# Nanobody replacements at the surface of a Lon domain protein

The target is peptidase S16, a Lon domain protein from Alphaproteobacteria, possibly a single domain of it: MLPYFQDMSHPIDPPEDLPLFPLQGVILLPGEILPLNVFEPRYLNMLDDVRRGSGHLGIIQSRSGTDLQQPVLAGTGSVGRLKQWQETGDGRYLISLVGISRFRLVREVERQTPYRVATVDYSLYRDDRLPRAAIEGDHDRLLQLLQAWFKAEDLTADWDSVRATPLATLVDQLSMSAPFPSDDRQALLEARGPAQRLTLILALLAERIAGEAGGAMH

The starting binder is a 123-residue nanobody: QVKLEESGGGSVQAGGSLRLSCAASGHDFLAYSMGWFRQVPGKEREGVARINIFLRITWYADSVRDRFTISQDNAKNTVYLQMNSLKLEDTAIYYCTLGPQSFTYIIEKDLVWGQGTQVTVSS

Co-folded model of the target and the binder:
Amino acid sequence: MLPYFQDMSHPIDPPEDLPLFPLQGVILLPGEILPLNVFEPRYLNMLDDVRRGSGHLGIIQSRSGTDLQQPVLAGTGSVGRLKQWQETGDGRYLISLVGISRFRLVREVERQTPYRVATVDYSLYRDDRLPRAAIEGDHDRLLQLLQAWFKAEDLTADWDSVRATPLATLVDQLSMSAPFPSDDRQALLEARGPAQRLTLILALLAERIAGEAGGAMH
Amino acid sequence: QVKLEESGGGSVQAGGSLRLSCAASGHDFLAYSMGWFRQVPGKEREGVARINIFLRITWYADSVRDRFTISQDNAKNTVYLQMNSLKLEDTAIYYCTLGPQSFTYIIEKDLVWGQGTQVTVSS
């Protein structure tokens, strides 16, 4: 199932003022799904407001070493559209966001809300709302590096299924889910598209494997 | 409501096999991981196996590697734990869990938990 492609073919304009969900180490790429477990009261309040309003919220990284109550935010985030929300039975919600577009953070705006709100600019990312283009690249090299890294991490995979995944989708899934440092994940978000993300992922994986070959495996 | 329904637990002699099932409902789980924890009474829960639903990336605890296999049926939103060569120390309550897609350890507070199913291995 292509979880968002049909919605991107019939675009709904995301709002210019977004409630923000700051999350260190988390990015959302266009056309991808981000599951979140929401339990903090301010973000439960935000979820209620989003459900009753635009259906959109911003995912943006917070910077390390800043005030956890008011962390400094990255300059680029993504707007997600609330796709699903279900109570888990213990006062928490499991939600899914579909990535609509990246944005540049313009400024934060004051609201009478327990969560932050910002004005954002989508203009650098017009192509994010188009169907994801297939890319060409060194698919075999990526699979080779993944297999080597998985062996070192005691991970396994259905490699036929991984190989069958479209390269751009695989690249974006890895960008969101693989345990890259927060700064590297931000660079993956800020890359122009999946082809440039592939180049960066190949470099990141090769460096990770070379470092593990010289030291202890993790 | 998100629901996880475990089945397939029971009693078996050492060296035998069991297959656990966990059906997930109430949500679209493609971008999630599912897996199994177990708990021996009086001990802390431990992770057993995990699978990322979309990428089919799997992880196993060292104690069960090569004996247990996690697999999935996407059409039924169901994961299975095939447990072979069972040992006395595999006796525990096995919990199905659902969480975010991750390649590594998942913090227990981030998981949705099933009710658990008893597995008893006897000599």

The site combines target strands, around I33–N37 and K83–S96, with helices bearing F150, L170 and S177 and a loop at D154–D158. The binder's CDR1 lies along the strands, CDR2 meets the helices and loop, and CDR3 spans both regions.

Every structure and outcome here is a computed prediction, with nothing measured in a laboratory. Numbering is sequential along each chain rather than by an antibody scheme. Replacements are always in the binder, and each variant is compared with its parent, the best design so far.

## Position 57 and the neighbouring loops

Q: Binder I57 rests against target F150, and P100 grazes target P35. Are I57->D and P100->I together predicted to weaken or strengthen the grip?

A: Weaken it greatly. The variant cannot be placed reliably on the target. A charged aspartate probably suits the aromatic F150 poorly, though losing proline's rigidity could also matter.

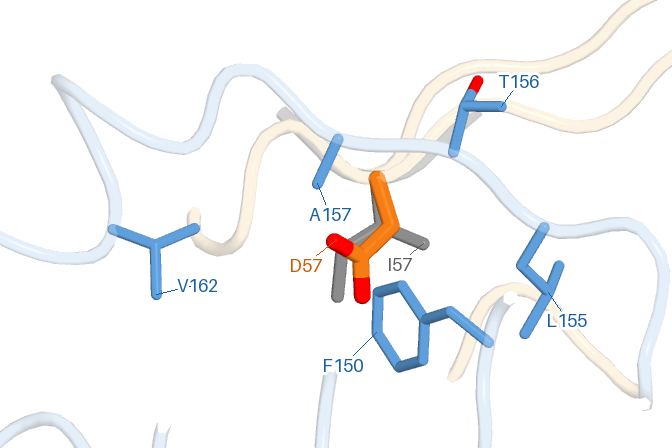
I57->D laid onto the parent's pose near target F150 and L155, with the old side chain gray, the new one orange and target residues blue. In every panel, a dashed line is a polar contact in that particular model; only those that persist from model to model count as bonds in the text.

Q: Binder D28 hydrogen-bonds through its backbone to target Q84, while L111 brushes target N37 and R92. Do D28->Y and L111->K help, hurt or leave predicted binding alone?

A: They hurt badly, leaving no dependable binding arrangement. Removing an acid near target K83 and adding a base near target R92 may both be unfavourable, but their effects cannot be separated.

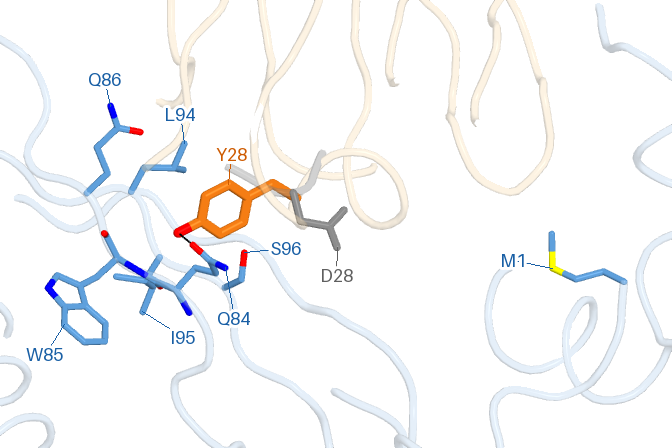
D28->Y beside target Q84, Q86 and S96.

Q: Would I57->M alone, at the contact with target F150, hurt the modelled grip?

A: Yes, it would weaken it. Methionine still meets F150, and binder D28 gains a salt bridge to target K83. However, binder F54 leaves target T169, and binder R56 loses its backbone hydrogen bond to target D158. A long, flexible side chain may seat CDR2 less well than a branched one.

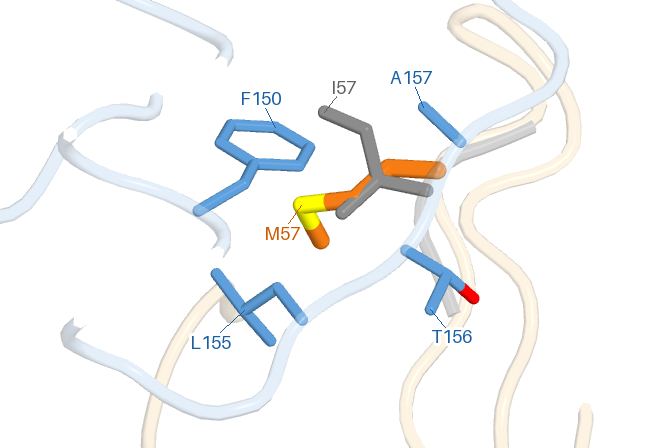
I57->M beside target F150 and L155.

Q: Binder I57 and F103 both touch target F150, and F103 also reaches target W149, L174 and S177–P179. What is the predicted effect of I57->S with F103->G?

A: Strongly negative. No trustworthy complex emerges. Both replacements strip nonpolar surface from the same patch, which likely explains the loss without showing which matters more.

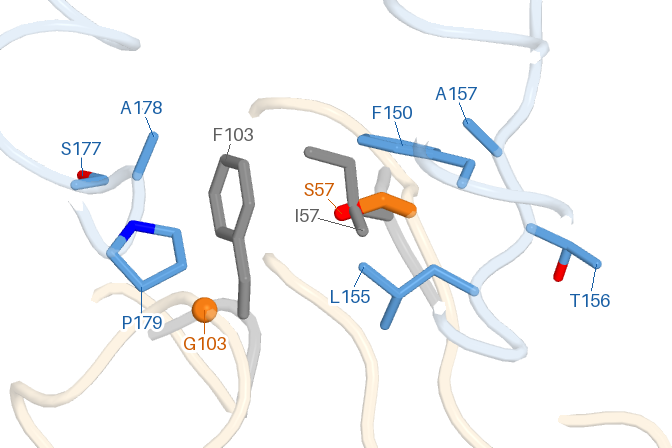
F103->G and I57->S laid onto the parent's pose near target F150, L155 and P179.

## CDR1 along the strands

Q: Binder H27 hydrogen-bonds to target Q84 and S96 and leans on L94. D28 bonds to target Q84, and L30 skims target M1. How would you characterise the computed effect of H27->Y, D28->G and L30->Q?

A: Unfavourable. Y27 bonds to target I95 and S96, but G28 only brushes Q84 and Q30 finds no lasting partner. Binder Y32 loses its bond to S96, and CDR2 contacts shift. The larger ring or the flexible glycine may unsettle CDR1.

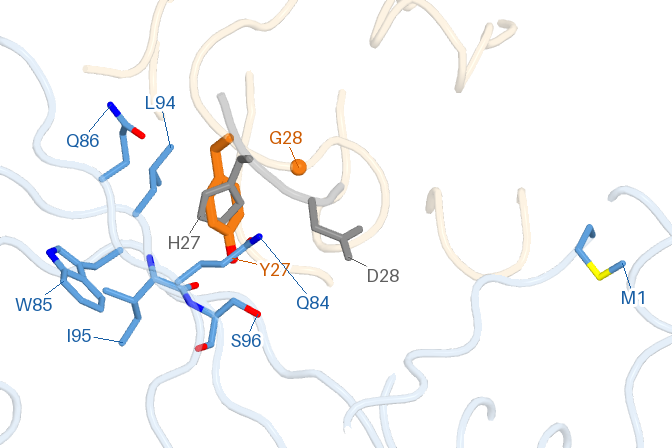
H27->Y and D28->G near target Q84, I95 and S96.

Q: Would you expect L30->Q alone, at that faint contact with target M1, to help engagement?

A: No, predicted engagement is about the same, so the parent stays. Q30 makes no stable contact, suggesting that the previous loss involves position 27 or 28. Binder R56 loses its backbone bond to target D158 here too, so that bond alone seems dispensable.

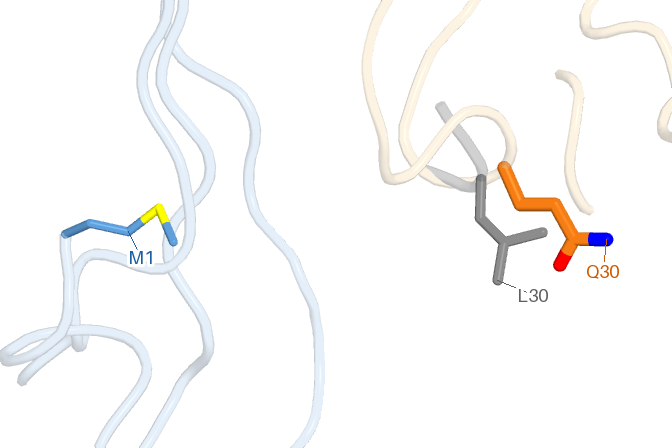
L30->Q near target M1.

## The helical patch and the span of CDR3

Q: Binder I57 lies against target F150. Is I57->V predicted to weaken or strengthen the grip?

A: Strengthen it, and this variant becomes the parent. V57 touches both F150 and target L155. Binder Q101 and F103 gain backbone hydrogen bonds to target S177, although F103 leaves W149 and some bonds elsewhere lapse. Valine keeps isoleucine's branching with one carbon fewer, perhaps letting the loops settle closer. Binder D28 again pairs with target K83, as it does in the methionine variant, so that bridge cannot explain the gain alone.

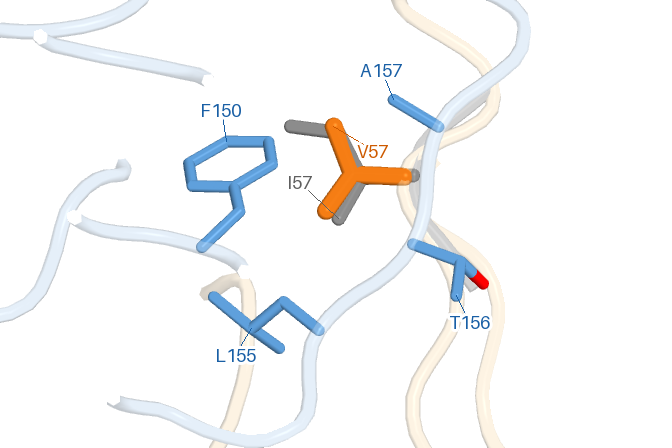
I57->V beside target F150 and L155.

Q: Binder G26 makes a backbone hydrogen bond to target Q86, G99 grazes target P35, and D110 lightly meets target N37 and F39. How do G26->F, G99->R and D110->Y rate in the prediction?

A: They hurt. Y110 settles against F39, but F26 loses the Q86 bond and R99 has no consistent partner. The glycines may permit backbone shapes that larger residues resist.

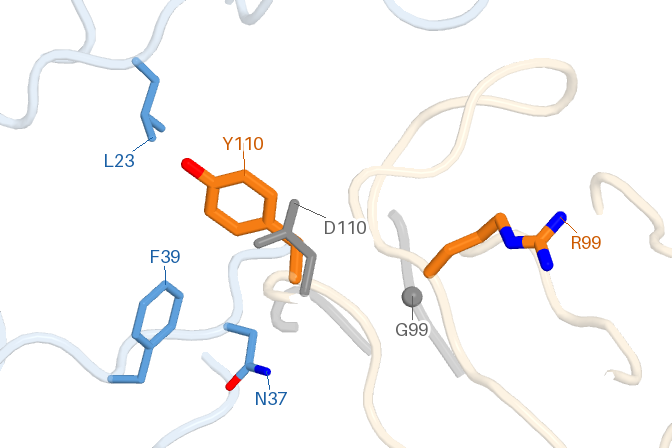
D110->Y and G99->R with target N37 and F39.

Q: Binder T58 bonds to target T156 through both backbone and side chain, while G99 and S102 brush target P35 and S177, respectively. Would T58->R, G99->T and S102->L hurt the modelled grip?

A: Yes, severely. R58 keeps only the backbone bond, and T99 makes no lasting contact. L102 presses against S177, but binder Q101 and F103 lose their backbone bonds to it, and binder L55 leaves target L170. Added bulk may displace CDR3, though no single replacement is isolated.

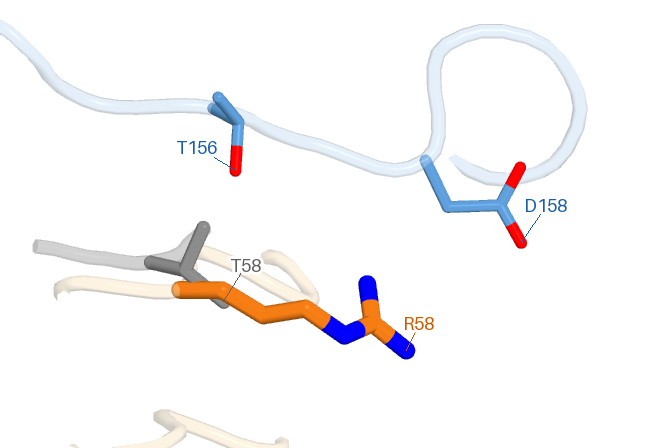
T58->R beside target T156 and D158.

Q: Binder N52 skims target S177, L55 rests on target L170, and L111 makes a backbone bond to target N37. What is the computed effect of N52->R, L55->I and L111->G?

A: Strongly negative. R52 still only skims S177, I55 shifts to target V162, and G111 bonds to target R92 instead. Binder P100 gains contact with target P35–N37, yet the backbone bonds from binder Q101 and F103 to S177 vanish again. CDR3 seems to favour the strands at the helix's expense.

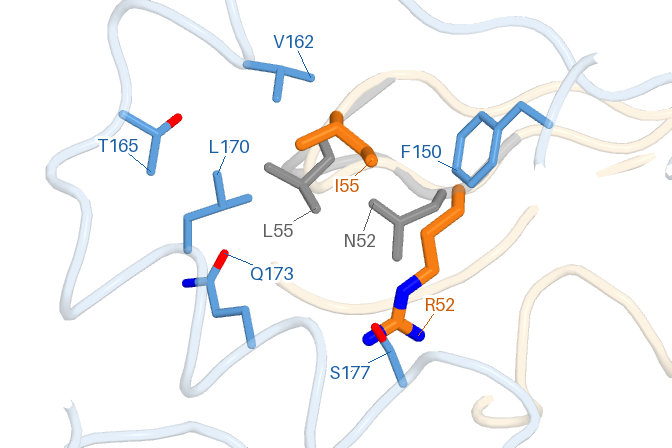
L55->I and N52->R near target V162, L170 and S177.

## Around target I33 and P35

Q: Binder Y32 touches target P35 and L94 and bonds to S96. F54 lies against target T169 and Q173, and P100 grazes P35. How would you characterise the predicted effect of Y32->V, F54->R and P100->R?

A: Favourable, and all three pass into the new parent. V32 retains only P35, and R54 only Q173, while R100 stretches across target V26, L34 and P35. Arginine's long stem can cover nonpolar surface, perhaps using room freed by the tyrosine, but the credit belongs to the combination.

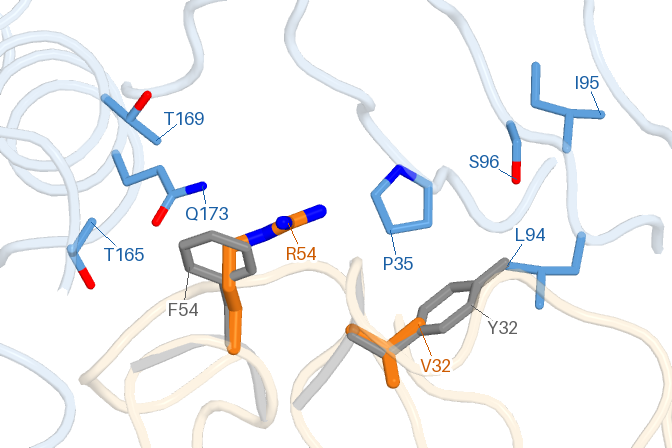
Y32->V and F54->R with target P35, L94, S96 and Q173.

Q: Binder D28 now pairs with target K83 and bonds to S96, A31 touches target I33, and Q101 bonds to target I33 and S177. Would you expect D28->T, A31->G and Q101->A to help engagement?

A: No, they should hinder it. T28 makes just a backbone bond to target Q84, while G31 and A101 keep only faint contacts. Binder R54 trades target Q173 for a salt bridge to target E32, which apparently cannot offset the lost polar links.

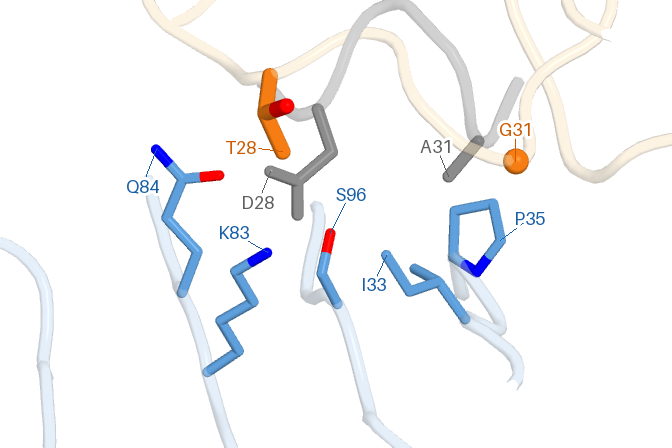
D28->T and A31->G near target I33, K83 and Q84.

Q: Binder L30 has no stable partner, and L111 bonds through its backbone to target N37. Are L30->S and L111->Y predicted to weaken or strengthen the grip?

A: Strengthen it, and both are carried forward. S30 brushes target I33, and Y111 keeps the N37 bond. Binder H27 gains contact with target Q84 and I95, D28 swaps its S96 bond for one to Q84, and F103 leaves target P179. The replaced residues' own contacts do not explain the gain.

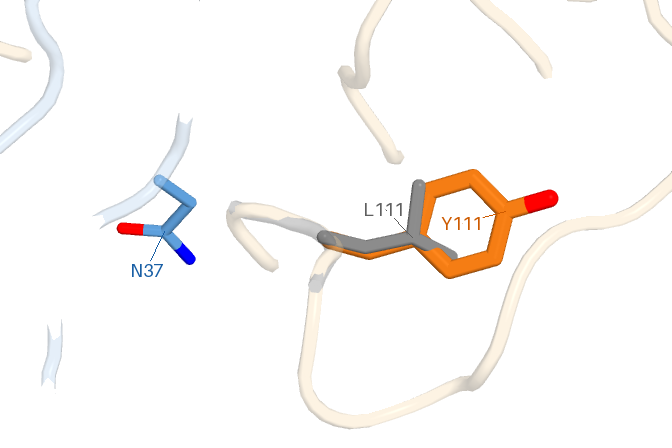
L111->Y beside target N37.

Q: Binder A31 meets target I33, L55 rests on target L170 and Q173, and R100 covers target V26, L34 and P35. Do A31->L, L55->A and R100->T help or hurt predicted binding?

A: They hurt badly. L31 still meets I33, but A55 loses hold of the helix and T100 only grazes P35. The shortened side chains probably leave both surfaces uncovered, though crowding by L31 may contribute.

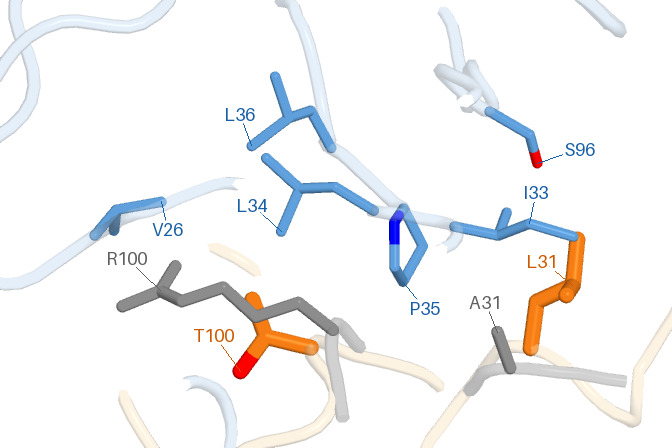
A31->L and R100->T near target V26, I33, L34 and P35.

## The whole interface

The best design carries L30->S, Y32->V, F54->R, I57->V, P100->R and L111->Y. It is predicted to bind far better than the starting nanobody, with a confidently modelled interface.

Its sequence is: QVKLEESGGGSVQAGGSLRLSCAASGHDFSAVSMGWFRQVPGKEREGVARINIRLRVTWYADSVRDRFTISQDNAKNTVYLQMNSLKLEDTAIYYCTLGRQSFTYIIEKDYVWGQGTQVTVSS

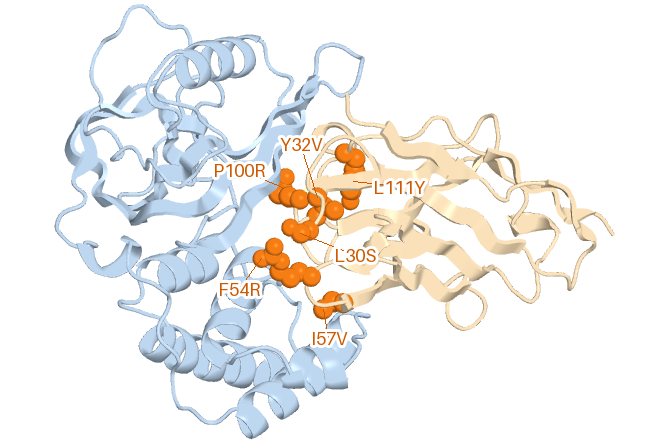
The final complex, with the target pale blue, the binder pale orange and side chains that differ from the start as orange spheres.

At the helical patch, the predictions favour a compact, branched, nonpolar residue at binder position 57, where valine beats isoleucine and methionine does worse. This is the firmest lesson, since it rests on single replacements. Grouped replacements support keeping aromatic F103 against target F150 and L174, leucine at 55 against target L170, and the hydroxyl of T58 beside target T156.

Along the strands, the favoured binder has H27 bonding to target S96, acidic D28 facing target K83, and small V32 alongside long R100 over target P35. Binder Q101 links target I33 to S177, while position 30 tolerates polar residues.

The predictions discourage combinations that strip nonpolar cover from the helices, enlarge binder G99, or break CDR3's backbone bonds to target S177.